# Nanobody substitutions at the surface of an aldehyde-activating protein

The starting design is a 125-residue nanobody modelled against an aldehyde-activating protein from Alphaproteobacteria, which it meets mainly through CDR2 and CDR3. Every structure and binding outcome here comes from computation rather than experiment.

Target: MIDAPSNTHGQCHCGAVKFEGKGPVKGVDACHCATCRHLNGGPYMGVGFHNGITLTQSDALKWYESSAWARRGFCGECGTSLFYNLKGSAFTSVSSGCLDMPRGLTLSREYFIDEKPDFYDFSGERPRLTAAEAFASFQKLDAQKDDDND

Starting design: QVQLVESGGGSVQAGGSLRLSCAASGRTDRLNAMAWFRQAPGKERENVAVIFFSSGSTYYAESVKGRFTISRDNAKNTVYLQMNSLKPEDTAVYYCAAFKEPGFFGSPYLAADYWGQGTQVTVSS

Modelled complex:
Amino acid sequence: MIDAPSNTHGQCHCGAVKFEGKGPVKGVDACHCATCRHLNGGPYMGVGFHNGITLTQSDALKWYESSAWARRGFCGECGTSLFYNLKGSAFTSVSSGCLDMPRGLTLSREYFIDEKPDFYDFSGERPRLTAAEAFASFQKLDAQKDDDND
Amino acid sequence: QVQLVESGGGSVQAGGSLRLSCAASGRTDRLNAMAWFRQAPGKERENVAVIFFSSGSTYYAESVKGRFTISRDNAKNTVYLQMNSLKPEDTAVYYCAAFKEPGFFGSPYLAADYWGQGTQVTVSS
């Protein structure tokens, strides 16, 4: 499973923000980092859209500039955490709970496993990357000068 | 709101060692990671090493792995880069950088929230 042949639709809880994600999806990634847990009350569980999203209704959408390279979208009416957007890029991750339930999505990867608190675990087998391993994997996507296995 | 000051740069012959320091001041309570970057003349700035505050995890660029060690003194808000077995290819301006989040879905390669002014390291053959 994994790839959807058509765009995926979604919205915030109150419906004031509506959107569709473009292109194929690879599944749900979980991030256990302290920032994601602070913002979401638990791991951030998102679906990445490398070709971006289209906002079809967005007057209530707000952006929190979380860092020099990233911003996080939420609904100003209902507070729904919606998006993680890499600045200067089309890439947008969407909170999985905000998507119209596409069939066949699975939990594909866990990032920052060394920052996960002890009171929860996810069952099943999948890559579980430490902070350093996650950082290394993102470096390979942006810079292709040294080719090393992670 | 955060100021980063590097020190410890200089000239050394190949095979030698240097230790860089980066002192952070200001609103440092919201930082999640610090790193060293370097830029050689005519080249793009590149990440050298990262230390993640929450886990203590460290990352090293392949070109420095085994030779460089990043470490942190929490009491002094200072991060160090111990550089051993230096090569002429290590010649660059070294920059300290700090991050408010660890860059999960992004590339922190060229982006940080705060930058130092840099310190020159020159390795002669």

Numbering is sequential along each chain, not by an antibody scheme. Binder V50, F52 and Y59 in CDR2 gather around target F135. In CDR3, E101 forms a salt bridge with target R72 and hydrogen bonds with target S66 and S67, while F104 and F105 lie against a largely aromatic surface. Each candidate is built on, and compared with, the best design so far, called the working design.

## S54R and D113F

This candidate's predicted affinity is far lower than the starting design's. It cannot be placed reliably, so its contacts are unknown. Arginine at binder position 54 may be repelled by nearby target R37, and phenylalanine cannot keep D113's hydrogen bond to the target A68 backbone.

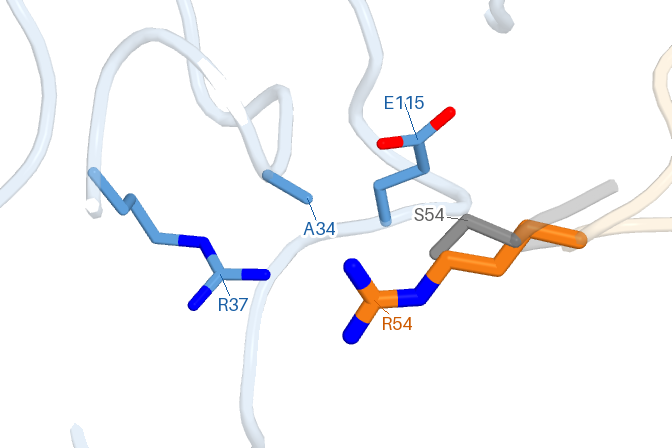
S54R, with the old side chain gray, the new one orange, and target A34, R37 and E115 blue. These views use one predicted model apiece and draw its polar contacts as dashes; only those that persist from model to model count as bonds in the text.

## S57N, Y59N, F105W and Y109S

On this prediction, these substitutions would make binding much weaker. No dependable arrangement emerges. Y59N removes a ring that rests against target A132, F135 and A136, a plausible cost, though the four effects cannot be separated.

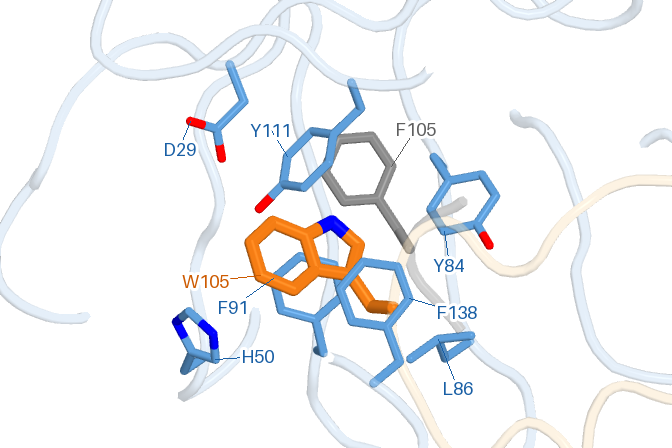
F105W among target Y84, L86, F91, Y111 and F138.

## S54E, P102T, F105Y and S107G

When these substitutions enter the binder, predicted affinity rises, and all four are carried forward. Binder E54 gains a salt bridge with target R37. Binder Y105 keeps target F91 and exchanges Y84 for Y111 and F138. These gains may outweigh T102's lost contact with target C33 and G107's lost hydrogen bond to target D142.

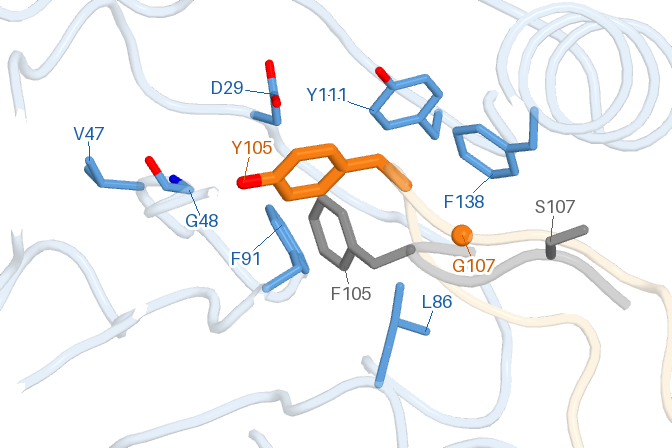
F105Y and S107G near target D29, L86, F91, Y111 and F138.

## S57Y and G107F

Assuming the binder acquires this pair, the complex is expected to be far less stable. Both new rings find partners: binder Y57 meets target D114 and T130, and F107 meets target F138, L141 and D142. However, binder Y59 lies less closely against target Q139, and F99 leaves target W69, so the bulk may disturb the surrounding fit.

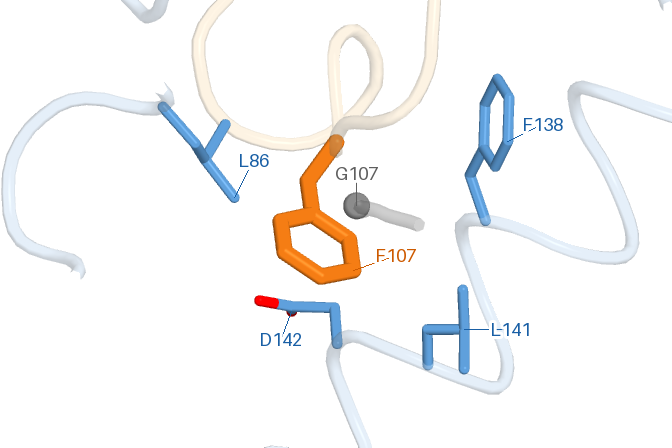
G107F beside target F138, L141 and D142, with the old binder laid onto the new pose.

## F52A, F104V and D113R

Modelled affinity appears far lower than the working design's. Binder A52 loses target F112 and F135, V104 keeps only target Y84 of its former partners while adding C36, and R113 lacks the hydrogen bond to target A68. The nanobody shifts, drawing its N47 and V50 off target F135, perhaps because several supports disappear together.

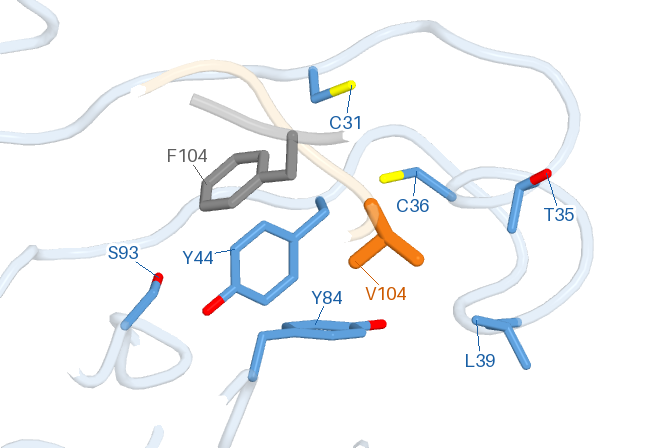
F104V among target C31, C36, Y44, Y84 and S93.

## F52M and Y109D

By this calculation, the pair would weaken binding greatly. Binder M52 keeps the phenylalanine's partners, whereas D109 loses target F135 and F138. Putting a charge beside those rings is the likelier cost, although other contacts also lapse, including binder T102 with target F112.

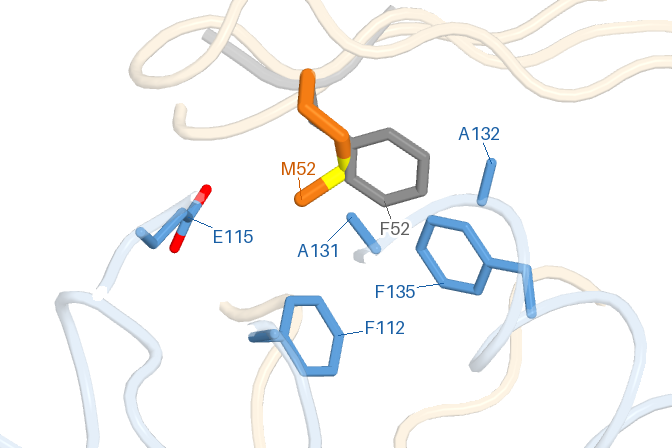
F52M facing target F112, A131 and F135.

## R30N and F52Y

With these substitutions, predicted affinity falls. Binder R30 only grazes target H38, so N30 gives up little. Binder Y52 keeps target A131 but loses F112 and F135, suggesting that the added hydroxyl fits poorly in this nonpolar spot.

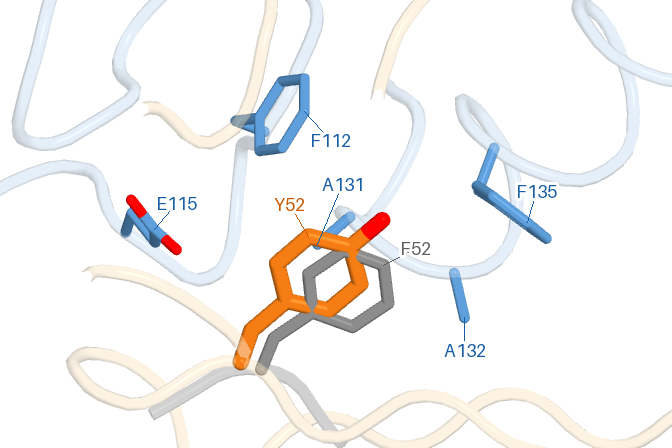
F52Y near target F112, E115, A131 and F135.

## S57I and Y59W

If the binder takes on both, the modelled complex becomes much less stable. Binder W59 stays against target A132 and F135 but loses A136 and the hydrogen bond to Q139, plausibly for want of the tyrosine hydroxyl. Nonpolar I57 settles against acidic target D114, while binder S55 moves its hydrogen bond from that residue to target E115.

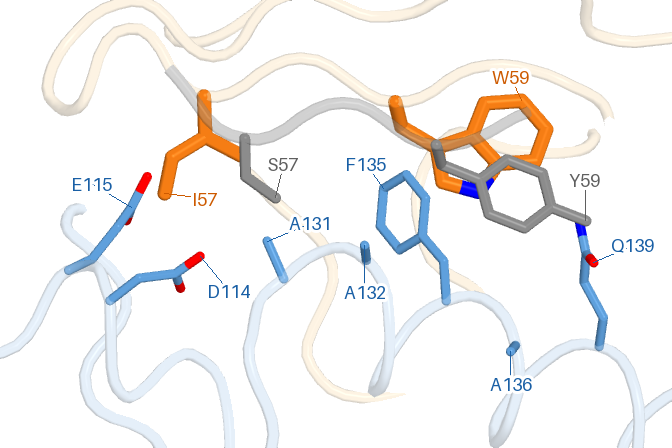
Y59W and S57I alongside target D114, A132, F135 and Q139.

## F104P and L110R

Computed affinity is higher than the working design's, and both substitutions are kept. Binder P104 holds target C31, Y44 and Y84 and adds C36. New hydrogen bonds join the binder G103 backbone to target R72, and binder Y105 to target D29. Position 110 only brushes target D142 before and after, so proline's shaping of the loop is a reasonable explanation, though it is not tested alone.

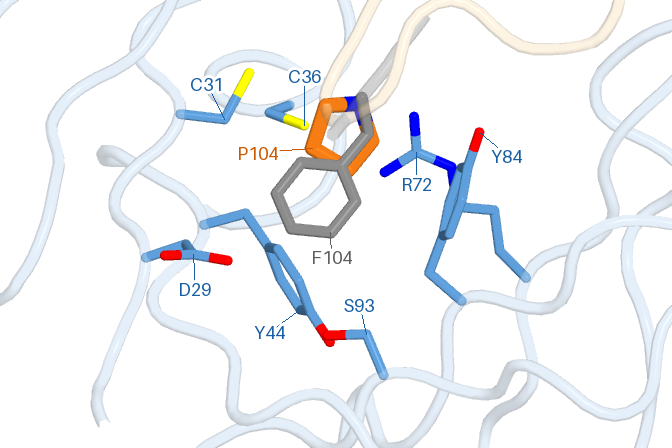
F104P among target C31, C36, Y44, R72 and Y84.

## T102P, P108F and Y109S

On this prediction, the three would make binding weaker. Binder positions 102 and 108 keep their neighbours. Binder S109 gains a hydrogen bond to target D142 but gives up F135 and F138, and the G103 backbone loses its bond to target R72. The new polar contact may not repay those losses.

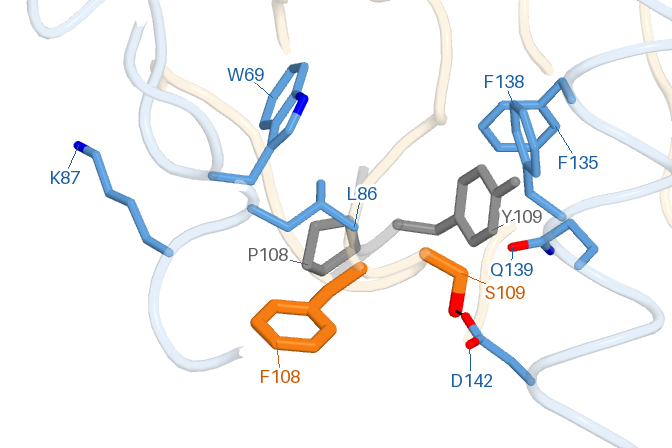
Y109S and P108F near target W69, F135, F138, Q139 and D142.

## E101K, R110Y and D113N

Introducing these substitutions sends predicted affinity sharply down. The binder has no trustworthy placement. E101K reverses the charge that pairs with target R72 and removes the acceptor for hydrogen bonds from target S66 and S67, making it the leading suspect.

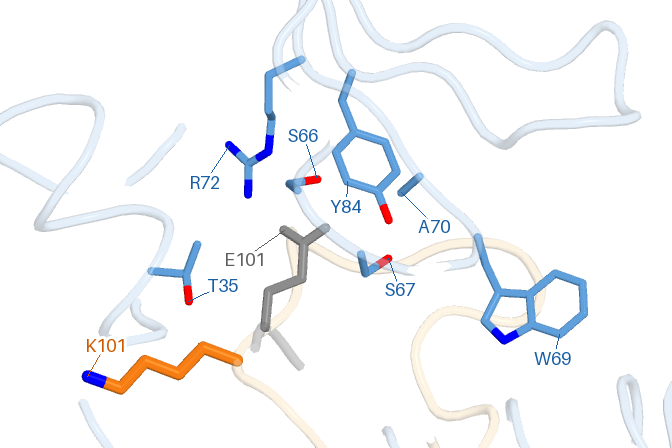
E101K beside target S66, S67, W69 and R72.

## K100R, G106F and A112V

Assuming the binder acquires these three, the complex is expected to be more stable, and this becomes the working design. Binder R100 hydrogen-bonds to target Y64, where lysine makes only glancing contacts nearby. F106 supplies a ring against target W69 and F135, while V112 remains peripheral. The binder T102 backbone also bonds to target T35 and R72, as G103 releases R72. Added aromatic contact and hydrogen bonding may both contribute.

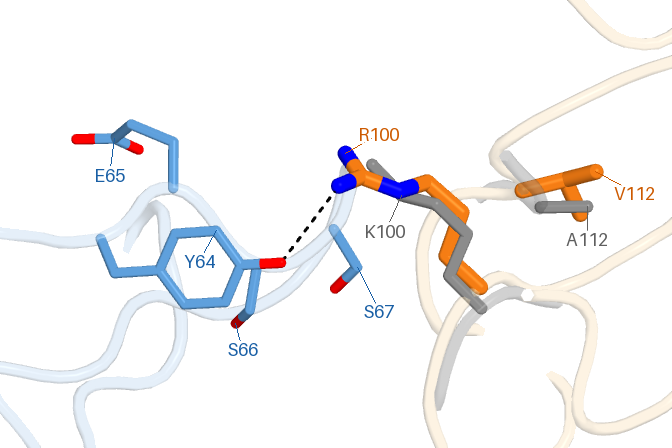
K100R and A112V with target Y64, E65, S66 and S67.

## V50P, S57T and Y59W

Predicted affinity is far below the working design's. Binder W59 again lacks the hydrogen bond to target Q139, and T57 bonds to target D114 instead of the A132 backbone. Binder P50 still touches target F135, although proline could strain its strand.

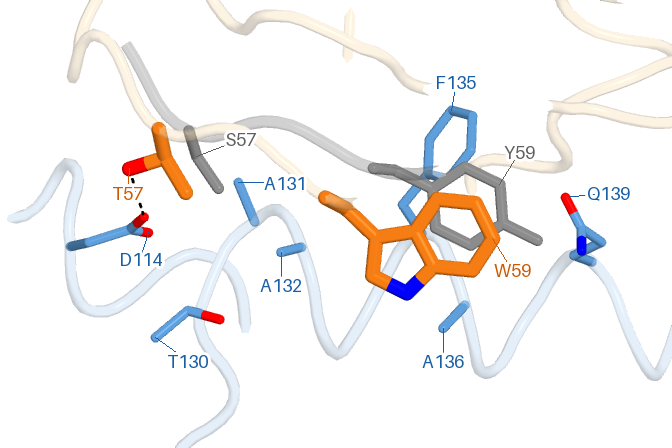
Y59W and S57T near target D114, A132, F135 and Q139.

## S55V, R100K and Y105P

As modelled, these substitutions would make binding far weaker. Each removes a hydrogen bond, to target D114, Y64 and D29 respectively. Binder P105 also forfeits tyrosine's close fit against target Y84, L86, F91, Y111 and F138. The binder T102 backbone loses its bonds too, suggesting a wider disturbance of the loop.

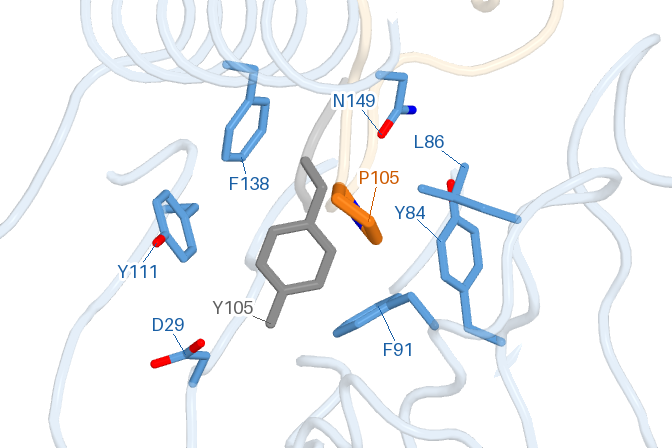
Y105P facing target D29, Y84, L86, F91, Y111 and F138.

## G103I, Y105R and V112A

When these enter the binder, computed affinity drops steeply. Binder R105 forms a salt bridge with target D29 but retains only F138 among its hydrophobic partners, so charge pairing apparently does not replace the ring. Binder I103 reaches target W69 and F135 while F106 loses W69, possibly through crowding. Binder A112 stays marginal.

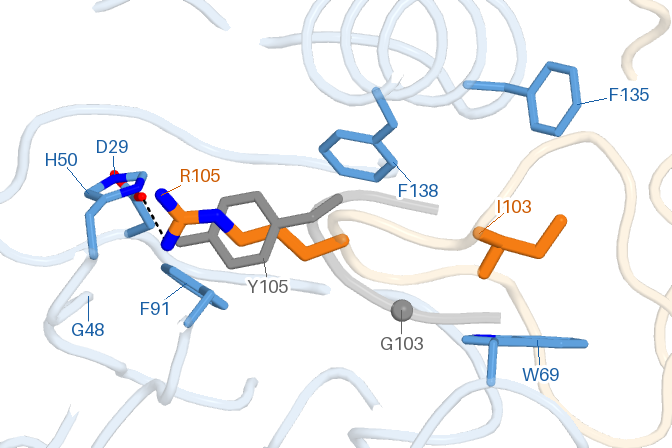
Y105R and G103I among target D29, W69, F91, F135 and F138.

## The resulting design and the target's preferences

The best design carries S54E, K100R, P102T, F104P, F105Y, G106F, S107G, L110R and A112V. Its predicted binding is far better than the starting design's, and its interface is modelled with confidence.

Final design: QVQLVESGGGSVQAGGSLRLSCAASGRTDRLNAMAWFRQAPGKERENVAVIFFESGSTYYAESVKGRFTISRDNAKNTVYLQMNSLKPEDTAVYYCAAFRETGPYFGPYRAVDYWGQGTQVTVSS

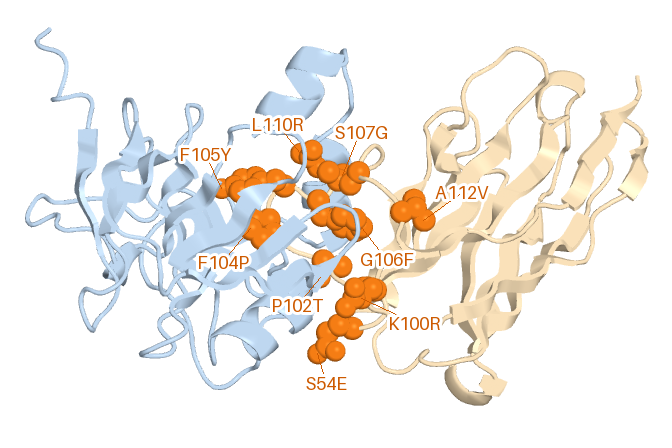
The final complex, with the target pale blue, the binder pale orange and side chains that differ from the start as orange spheres.

Because every candidate combines substitutions, preferences at single positions are inferences. In CDR2, the predictions favor phenylalanine at 52 and tyrosine at 59 around target F135, with the tyrosine bonding to target Q139. They also favor an acid at 54 opposite target R37, and small, polar serines at 55 and 57.

In CDR3, they favor arginine at 100 for target Y64, glutamate at 101 for target S66, S67 and R72, and aspartate at 113 for the target A68 backbone. Threonine, glycine and proline at 102 to 104 give a compact stretch whose backbone bonds to the target. Tyrosine at 105 both covers the aromatic patch and bonds to target D29, while phenylalanine at 106 spans target W69 and F135.

The predictions disfavor candidates that put positive charge at binder positions 54, 101 or 113, remove the rings at 52, 59, 105 or 109, or enlarge 57, 59, 103 or 107. In those candidates, new contacts do not appear to compensate for the established ones lost.